Interviewer: The target is a phasin domain-containing protein from Azospirillum: MLDEKPDVMLGNMLLHVNLLALGTLMTKMMAEQFRNAEDPAGKADEWLRLFEATAAQMTFANETPEWSDLTAQEFRDVLMQHIHRARAMALGEPCDPRAYLRYHGDDAKPKLPA

The starting design is a 68-residue minibinder: SKSKKEQLDEKVDALVKAFKELKKAYKEGDEEAFQEAMINFVKQDVILADHIARHPEVVDLFEITKRL

In silico complex, binder last:
């Protein structure tokens, strides 16, 4: 049921909208930088390779190794989603509009590895 | 030792600061600075989301949205 207490539901919606807005602004800034390059697809692919290497090295402190791994996987997923969305924007290509929203809900966490 | 609310406040401040640096790098046209600021913004975003998910009782969502 979507009708939980109004203050909790409104607060959750405002937080997600604000985080979505910040992420969308960042994605648009990336897309503009790609569009301004001589080869927009090549520029985006260059950033993808750089950020994939960065994500592979990123670690997070957390209560358990499993939670630290989940945070690192989320970091990689979110980072790559922003770049893929920015690439699609710069090239006029379709992209998955729900990728960012899955990050910021209860269903946003990836499943724990077996 | 810091409370979970104080830790939350620090994480919100870090996210706001990261976005300000991102905007600065974008306005200055500094690609390398923008790349570094983007990495940090996504890092702080994920860290904040984890803290909110694990400690929902200390979260005042209306206060957080005012700071963003």
């Amino acid at each position: 049921m979507l009708d939980e207490k109004p203050d909790v539901m409104l607060g959750n919606m405002l937080l997600h909208v604000n985080l979505l807005a910040l992420g969308t602004l960042m994605t648009k800034m990336m897309a503009e930088q790609f569009r301004n390059a001589e080869d927009p697809a090549g520029k985006a692919d260059e950033w993808l390779r750089l950020f994939e290497a960065t994500a592979a090295q990123m670690t997070f402190a957390n209560e358990t190794p499993e939670w630290s791994d989940l945070t690192a996987q989320e970091f990689r997923d979110v980072l790559m989603q922003h770049i893929h969305r920015a690439r699609a924007m710069a090239l006029g290509e379709p992209c998955d509009p729900r990728a960012y929203l899955r990050y910021h809900g209860d269903d946003a966490k990836p499943k724990l590895p077996a | 030792s810091k409370s979970k609310k104080e830790q939350l406040d620090e994480k919100v401040d870090a996210l706001v600061k990261a976005f300000k640096e991102l905007k600065k790098a974008y306005k200055e046209g500094d690609e390398e600075a923008f790349q570094e600021a983007m990495i940090n913004f996504v890092k702080q975003d994920v860290i904040l989301a984890d803290h909110i998910a694990r400690h929902p009782e200390v979260v005042d969502l209306f206060e957080i949205t005012k700071r963003l």

How does it sit?

Designer: Every structure and binding outcome here is computed, not measured. The binder's second helix lies along a largely hydrophobic target surface that includes Met26, Trp47, Phe51 and Phe75. Its first helix covers target Leu22 and Met29, and its third reaches target Gly11 and Leu15. Each variant is compared with the parent, the best design so far.

Interviewer: Binder Val46, in the second helix, touches target Thr71, Glu74 and Phe75. With leucine in its place, would the complex be more or less stable?

Designer: About equally stable, by prediction, so the parent stays. Leucine keeps only the Phe75 contact, and its extra length seems to offer nothing.

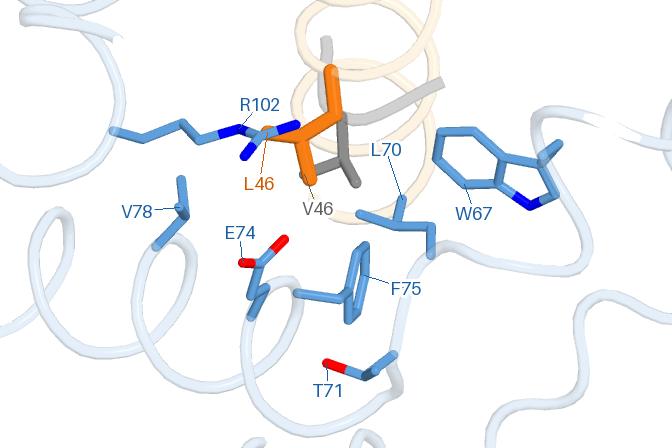
Leucine in place of Val46 near target Thr71, Glu74 and Phe75, with the old side chain gray, the new one orange and target residues blue. Here and below, any dashes link polar atoms that lie close in one sampled model; some don't hold up in repeat predictions, and the text doesn't count them.

Interviewer: On that helix, Asp45 hydrogen-bonds to target His104, while Arg54 bonds to target Asn62 and forms a salt bridge with Glu63. Leucine in place of Asp45 plus aspartate in place of Arg54 makes a better binder: agree or disagree?

Designer: Disagree; it is predicted to bind worse. Leu45 meets target Leu19, but Asp54 only grazes target Trp67. An acid near Glu63 may be unwelcome, though either mutation could be responsible.

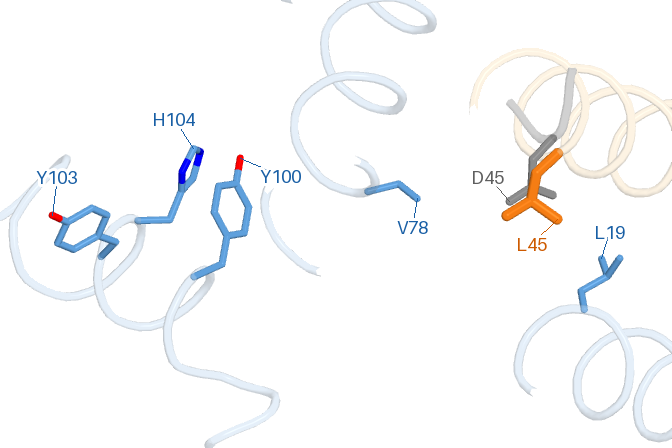
Leucine in place of Asp45, near target Leu19 and His104.

Interviewer: Binder Val42 rests against target Phe75, Val78 and Leu79. Would tyrosine in its place make binding weaker or stronger?

Designer: Weaker, the prediction says. Tyrosine adds target Met26 and a hydrogen bond to His82, but binder Met38, Phe41 and Lys43 each lose a contact. The large ring may crowd them.

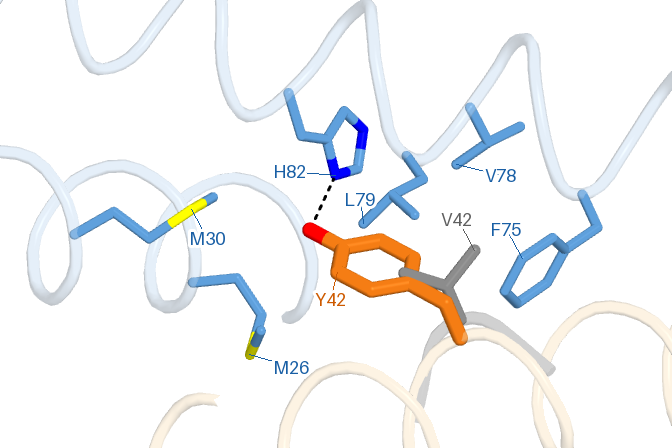
Tyrosine in place of Val42, near target Met26, Phe75 and His82.

Interviewer: Phe62, in the binder's third helix, touches target Asp7, Leu10, Gly11 and Leu14. Tell me whether tryptophan in its place affects binding.

Designer: It doesn't appear to in the model. Tryptophan makes no consistent target contact, so this position may contribute little. Phenylalanine stays.

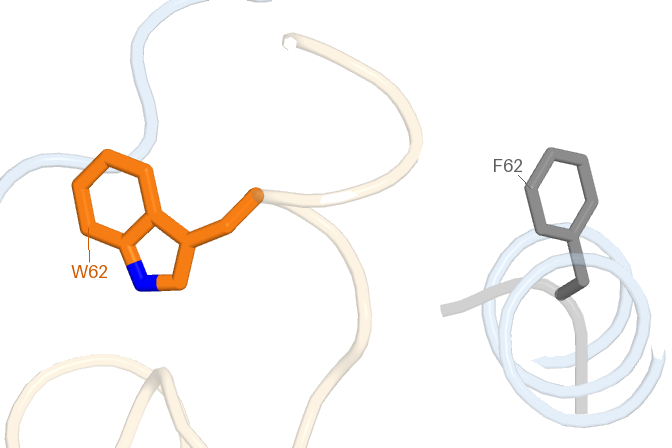
Tryptophan in place of Phe62, with the old binder laid onto the new pose and no target residue close enough to draw.

Interviewer: In the second helix, Ile39 touches target Phe51 and Thr54, and Asp50 hydrogen-bonds to target Asn62. Predict how glutamine in place of Ile39, with glutamate in place of Asp50, affects complex formation.

Designer: It is predicted to be strongly disfavoured. The binder cannot be placed reliably, so there are no new contacts to interpret. A polar amide against Phe51 might be costly, but the mutations' effects can't be separated.

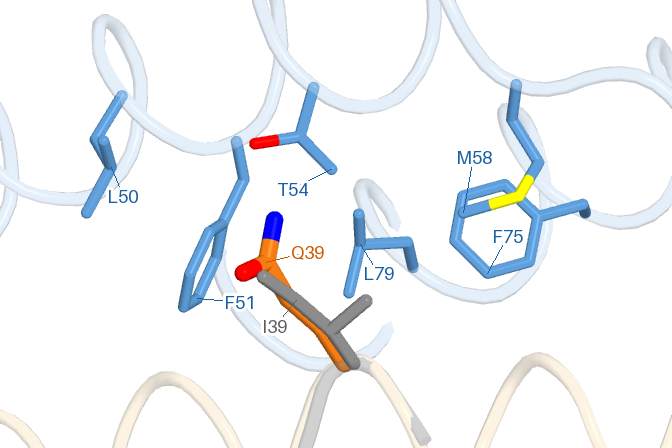
Glutamine in place of Ile39, laid onto the parent's pose near target Phe51 and Thr54.

Interviewer: Now take isoleucine in place of Asp50 alone, giving up that bond to Asn62. Does binding rise?

Designer: Yes, predicted binding rises, and this variant becomes the parent. Ile50 nestles against target Trp67 and Leu70. Those nonpolar side chains probably suit a hydrocarbon better than a carboxylate, which is costly to remove from water.

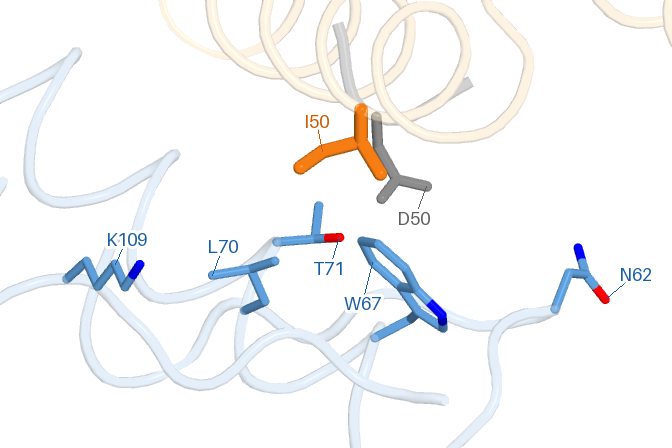
Isoleucine in place of Asp50, near target Asn62, Trp67 and Leu70.

Interviewer: Leu61, in the third helix, lies on target Gly11, Asn12 and Leu15. With tyrosine in its place, would the complex be more or less stable?

Designer: More stable, as modelled, so Tyr61 is carried forward. It touches the same residues, while binder Thr65 gains a hydrogen bond to the backbone of target Leu15. A flat ring may better cover the surface that glycine leaves open.

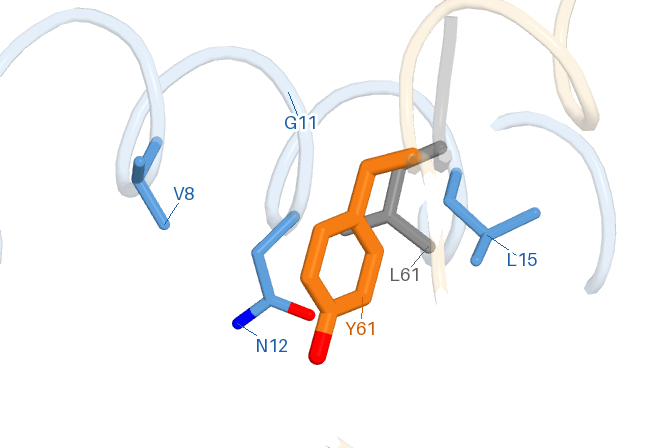
Tyrosine in place of Leu61, near target Gly11, Asn12 and Leu15.

Interviewer: On that same patch, phenylalanine in place of Tyr61 makes a better binder. Agree or disagree?

Designer: Disagree; it's predicted to be about equal, and tyrosine stays. The contacts persist, suggesting that the ring matters more than the hydroxyl.

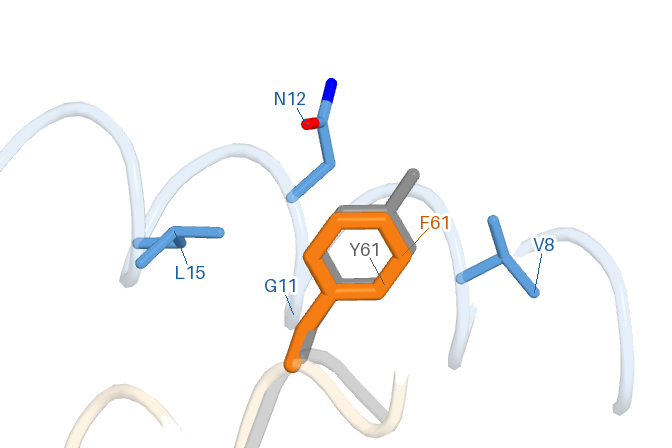
Phenylalanine in place of Tyr61, near target Val8, Gly11, Asn12 and Leu15.

Interviewer: Phe19, in the binder's first helix, touches target Leu22 and Leu25. Would tyrosine in its place bind more weakly or more strongly?

Designer: Probably neither; the predictions are roughly equal. Tyrosine keeps both contacts and reaches target Met29 without evident benefit, so the parent stands.

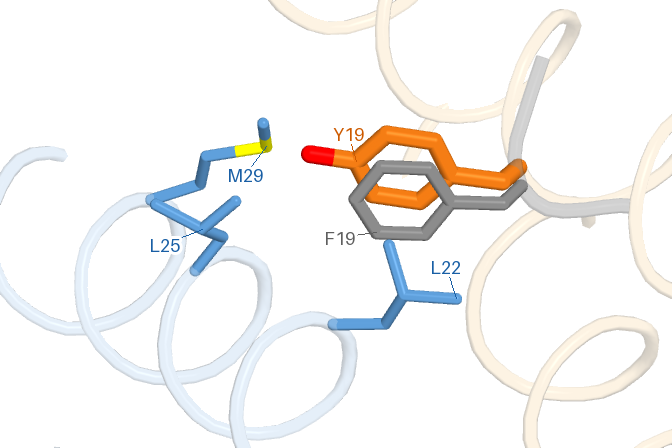
Tyrosine in place of Phe19, near target Leu22, Leu25 and Met29.

Interviewer: In the second helix, Glu31 forms a salt bridge with target Lys43 and a hydrogen bond to Trp47. Binder Val42 now touches target Met26, Phe75, Val78 and Leu79. Does tyrosine in place of Glu31, with leucine in place of Val42, affect binding?

Designer: It doesn't appear to in the predictions, and neither is kept. Tyr31 still bonds to Trp47 but loses the salt bridge, while Leu42 trades target Val78 for His82. Both may be neutral, or they may offset each other.

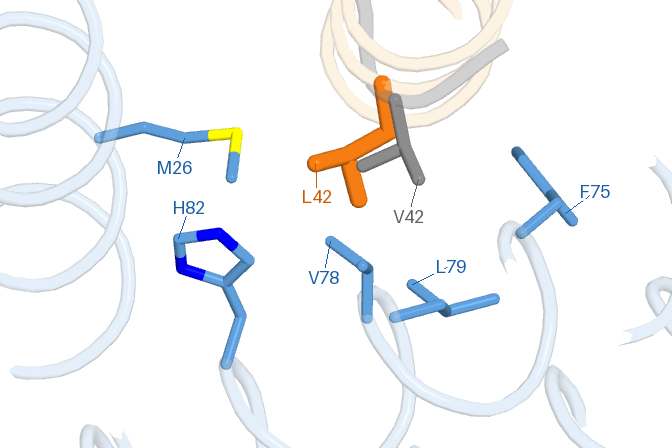
Leucine in place of Val42, near target Met26, Phe75 and His82.

Interviewer: Binder Leu22, in the first helix, touches target Met26 and Met29. Binder Met38, in the second, touches target Met26, Met30, Trp47 and Phe51. Predict the outcome of valine in place of each.

Designer: Complex formation is predicted to be favoured, and both valines join the parent. Val22 keeps Met26, and Val38 keeps Met26, Met30 and Phe51. The contacts alone don't explain the gain. Compact side chains may fit this methionine-rich surface better, but neither mutation can be credited separately.

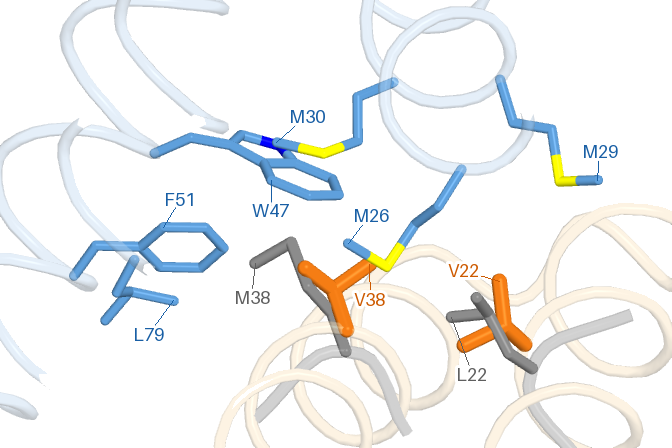
Valines in place of binder Met38 and Leu22, near target Met26, Met30 and Phe51.

Interviewer: Tyr26, in the first helix, leans on target Met29 and Glu32. Does binding rise with glutamine in its place?

Designer: No, computed binding stays flat, so tyrosine remains. Glutamine still touches Met29, and binder Lys23 joins it there, perhaps making up for the ring.

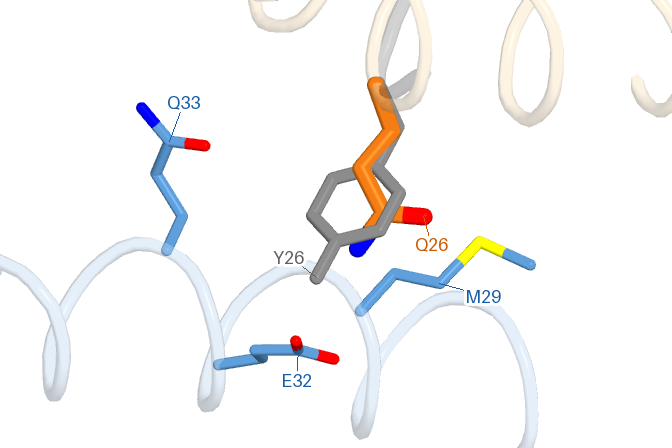
Glutamine in place of Tyr26, near target Met29, Glu32 and Gln33.

Interviewer: Ala49, in the second helix, just brushes target Arg102. Would lysine in its place make the complex more or less stable?

Designer: About equally stable in the model, and it isn't kept. Lysine reaches target Leu19, but a positive charge near Arg102 may cancel any benefit.

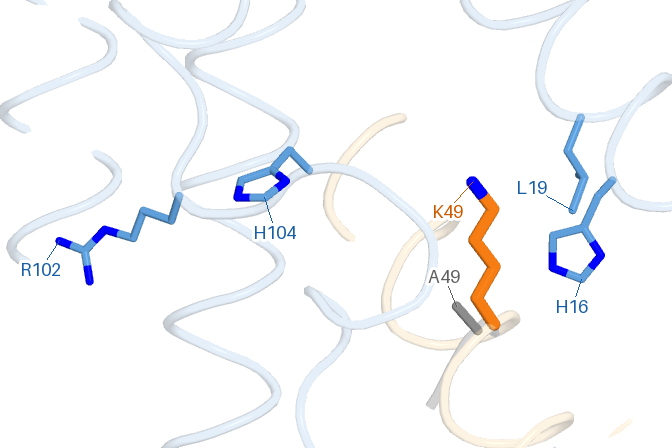
Lysine in place of Ala49, near target Leu19 and Arg102.

Interviewer: Leu68, at the binder's tail, touches target Asn18, Leu19 and Leu22. Isoleucine in its place makes a better binder: agree or disagree?

Designer: Disagree; expected binding is about equal, so leucine stays. Isoleucine loses Asn18 but retains both target leucines, which may be all this spot needs.

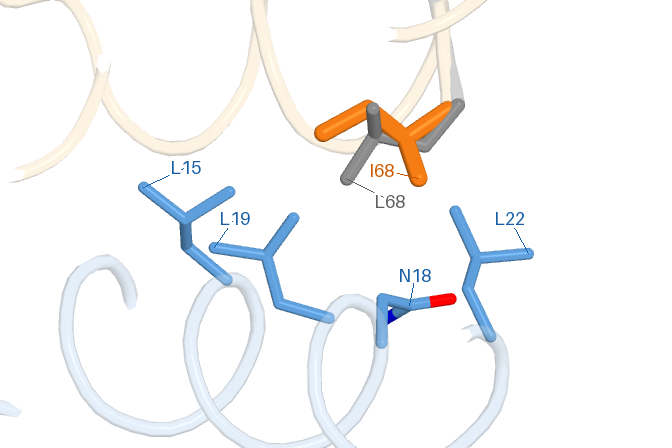
Isoleucine in place of Leu68, near target Asn18, Leu19 and Leu22.

Interviewer: Binder Glu31 pairs with target Lys43 and Trp47, while the binder's own Lys43 lies against target Phe60 and Phe75. With lysine in place of Glu31 and glutamate in place of binder Lys43, is binding weaker or stronger?

Designer: Probably neither, as computed, and the parent is unchanged. Lys31 loses those partners and only skims target Gln33, while Glu43 keeps both phenylalanines. The carbon stem at binder position 43 may matter more than its charge.

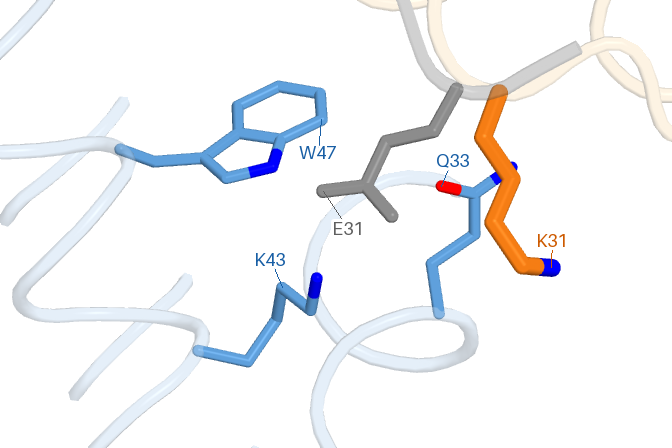
Lysine in place of Glu31, near target Gln33, Lys43 and Trp47.

Interviewer: Binder Arg54 bonds to target Asn62 and Glu63 and now also touches Trp67. Tell me whether serine in its place affects binding.

Designer: It isn't predicted to, so arginine stays. Serine keeps only Trp67, making those polar bonds look dispensable. The earlier setback with Asp54 may therefore reflect its negative charge or the accompanying Leu45, although the parent differs.

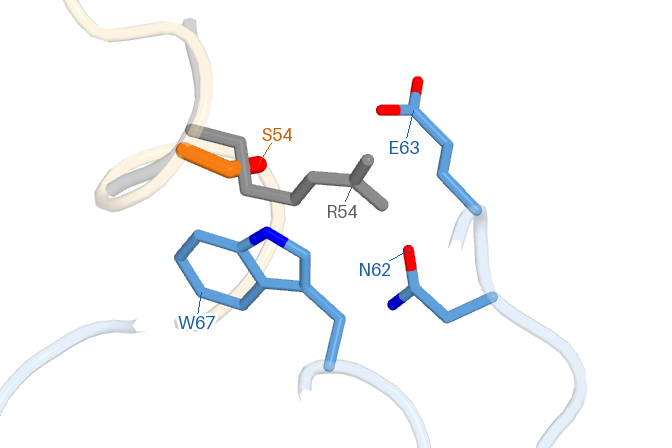
Serine in place of Arg54, near target Asn62, Glu63 and Trp67.

Interviewer: Ala53, in the second helix, scarcely reaches target Leu112. Does binding rise with leucine in its place?

Designer: No, predicted binding stays flat, and alanine remains. Leucine does settle against Leu112, but that residue is in a loop near the target's end, perhaps too mobile to offer much grip.

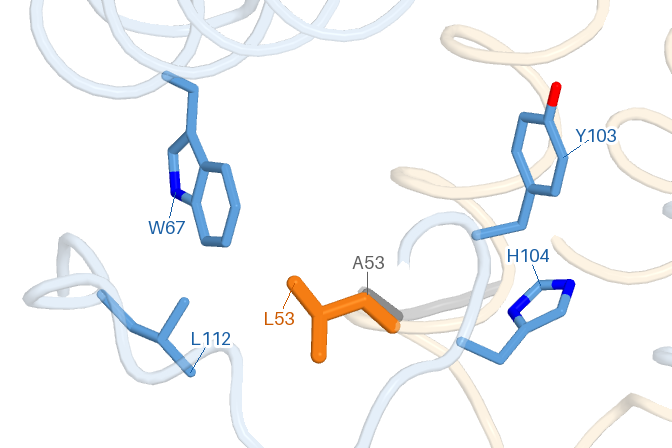
Leucine in place of Ala53, near target Trp67 and Leu112.

Interviewer: Which design comes out best overall?

Designer: The one carrying Val22, Val38, Ile50 and Tyr61. Its interface is confidently modelled, and it is predicted to bind far better than the start: SKSKKEQLDEKVDALVKAFKEVKKAYKEGDEEAFQEAVINFVKQDVILAIHIARHPEVVDYFEITKRL

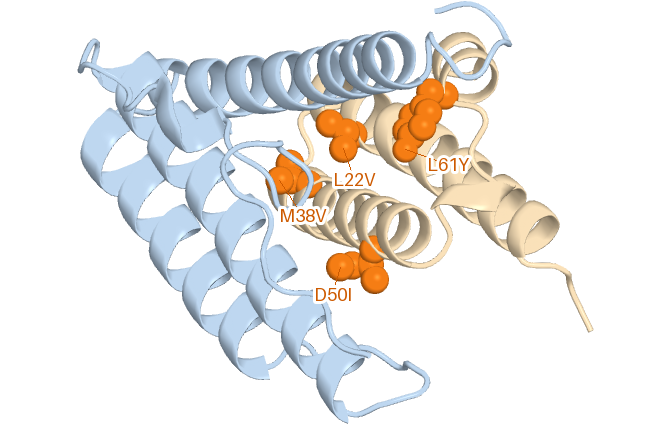
The whole final complex, with the target pale blue, the binder pale orange and side chains that differ from the start as orange spheres.

Interviewer: What does this target want from a binder?

Designer: The predictions favour a hydrophobic face on the second helix, built from Phe34, Val38, Ile39, Phe41, Val42, Val46 and Ile47, with Ile50 extending it to target Trp67 and Leu70. They favour compact valines at binder positions 22 and 38, taken as a pair, and an aromatic ring at 61 over target Gly11 and Leu15. Binder positions 19 and 68 cover target leucines and accept similar side chains, while the salt bridges from binder 31 and 54 seem optional.

The predictions argue against a ring as bulky as tyrosine at binder position 42, against Leu45 combined with Asp54, and most strongly against Gln39 combined with Glu50. Extra reach from binder 49 or 53 brings no predicted gain, so the fit of the hydrophobic face appears to matter more than added contacts at its edge.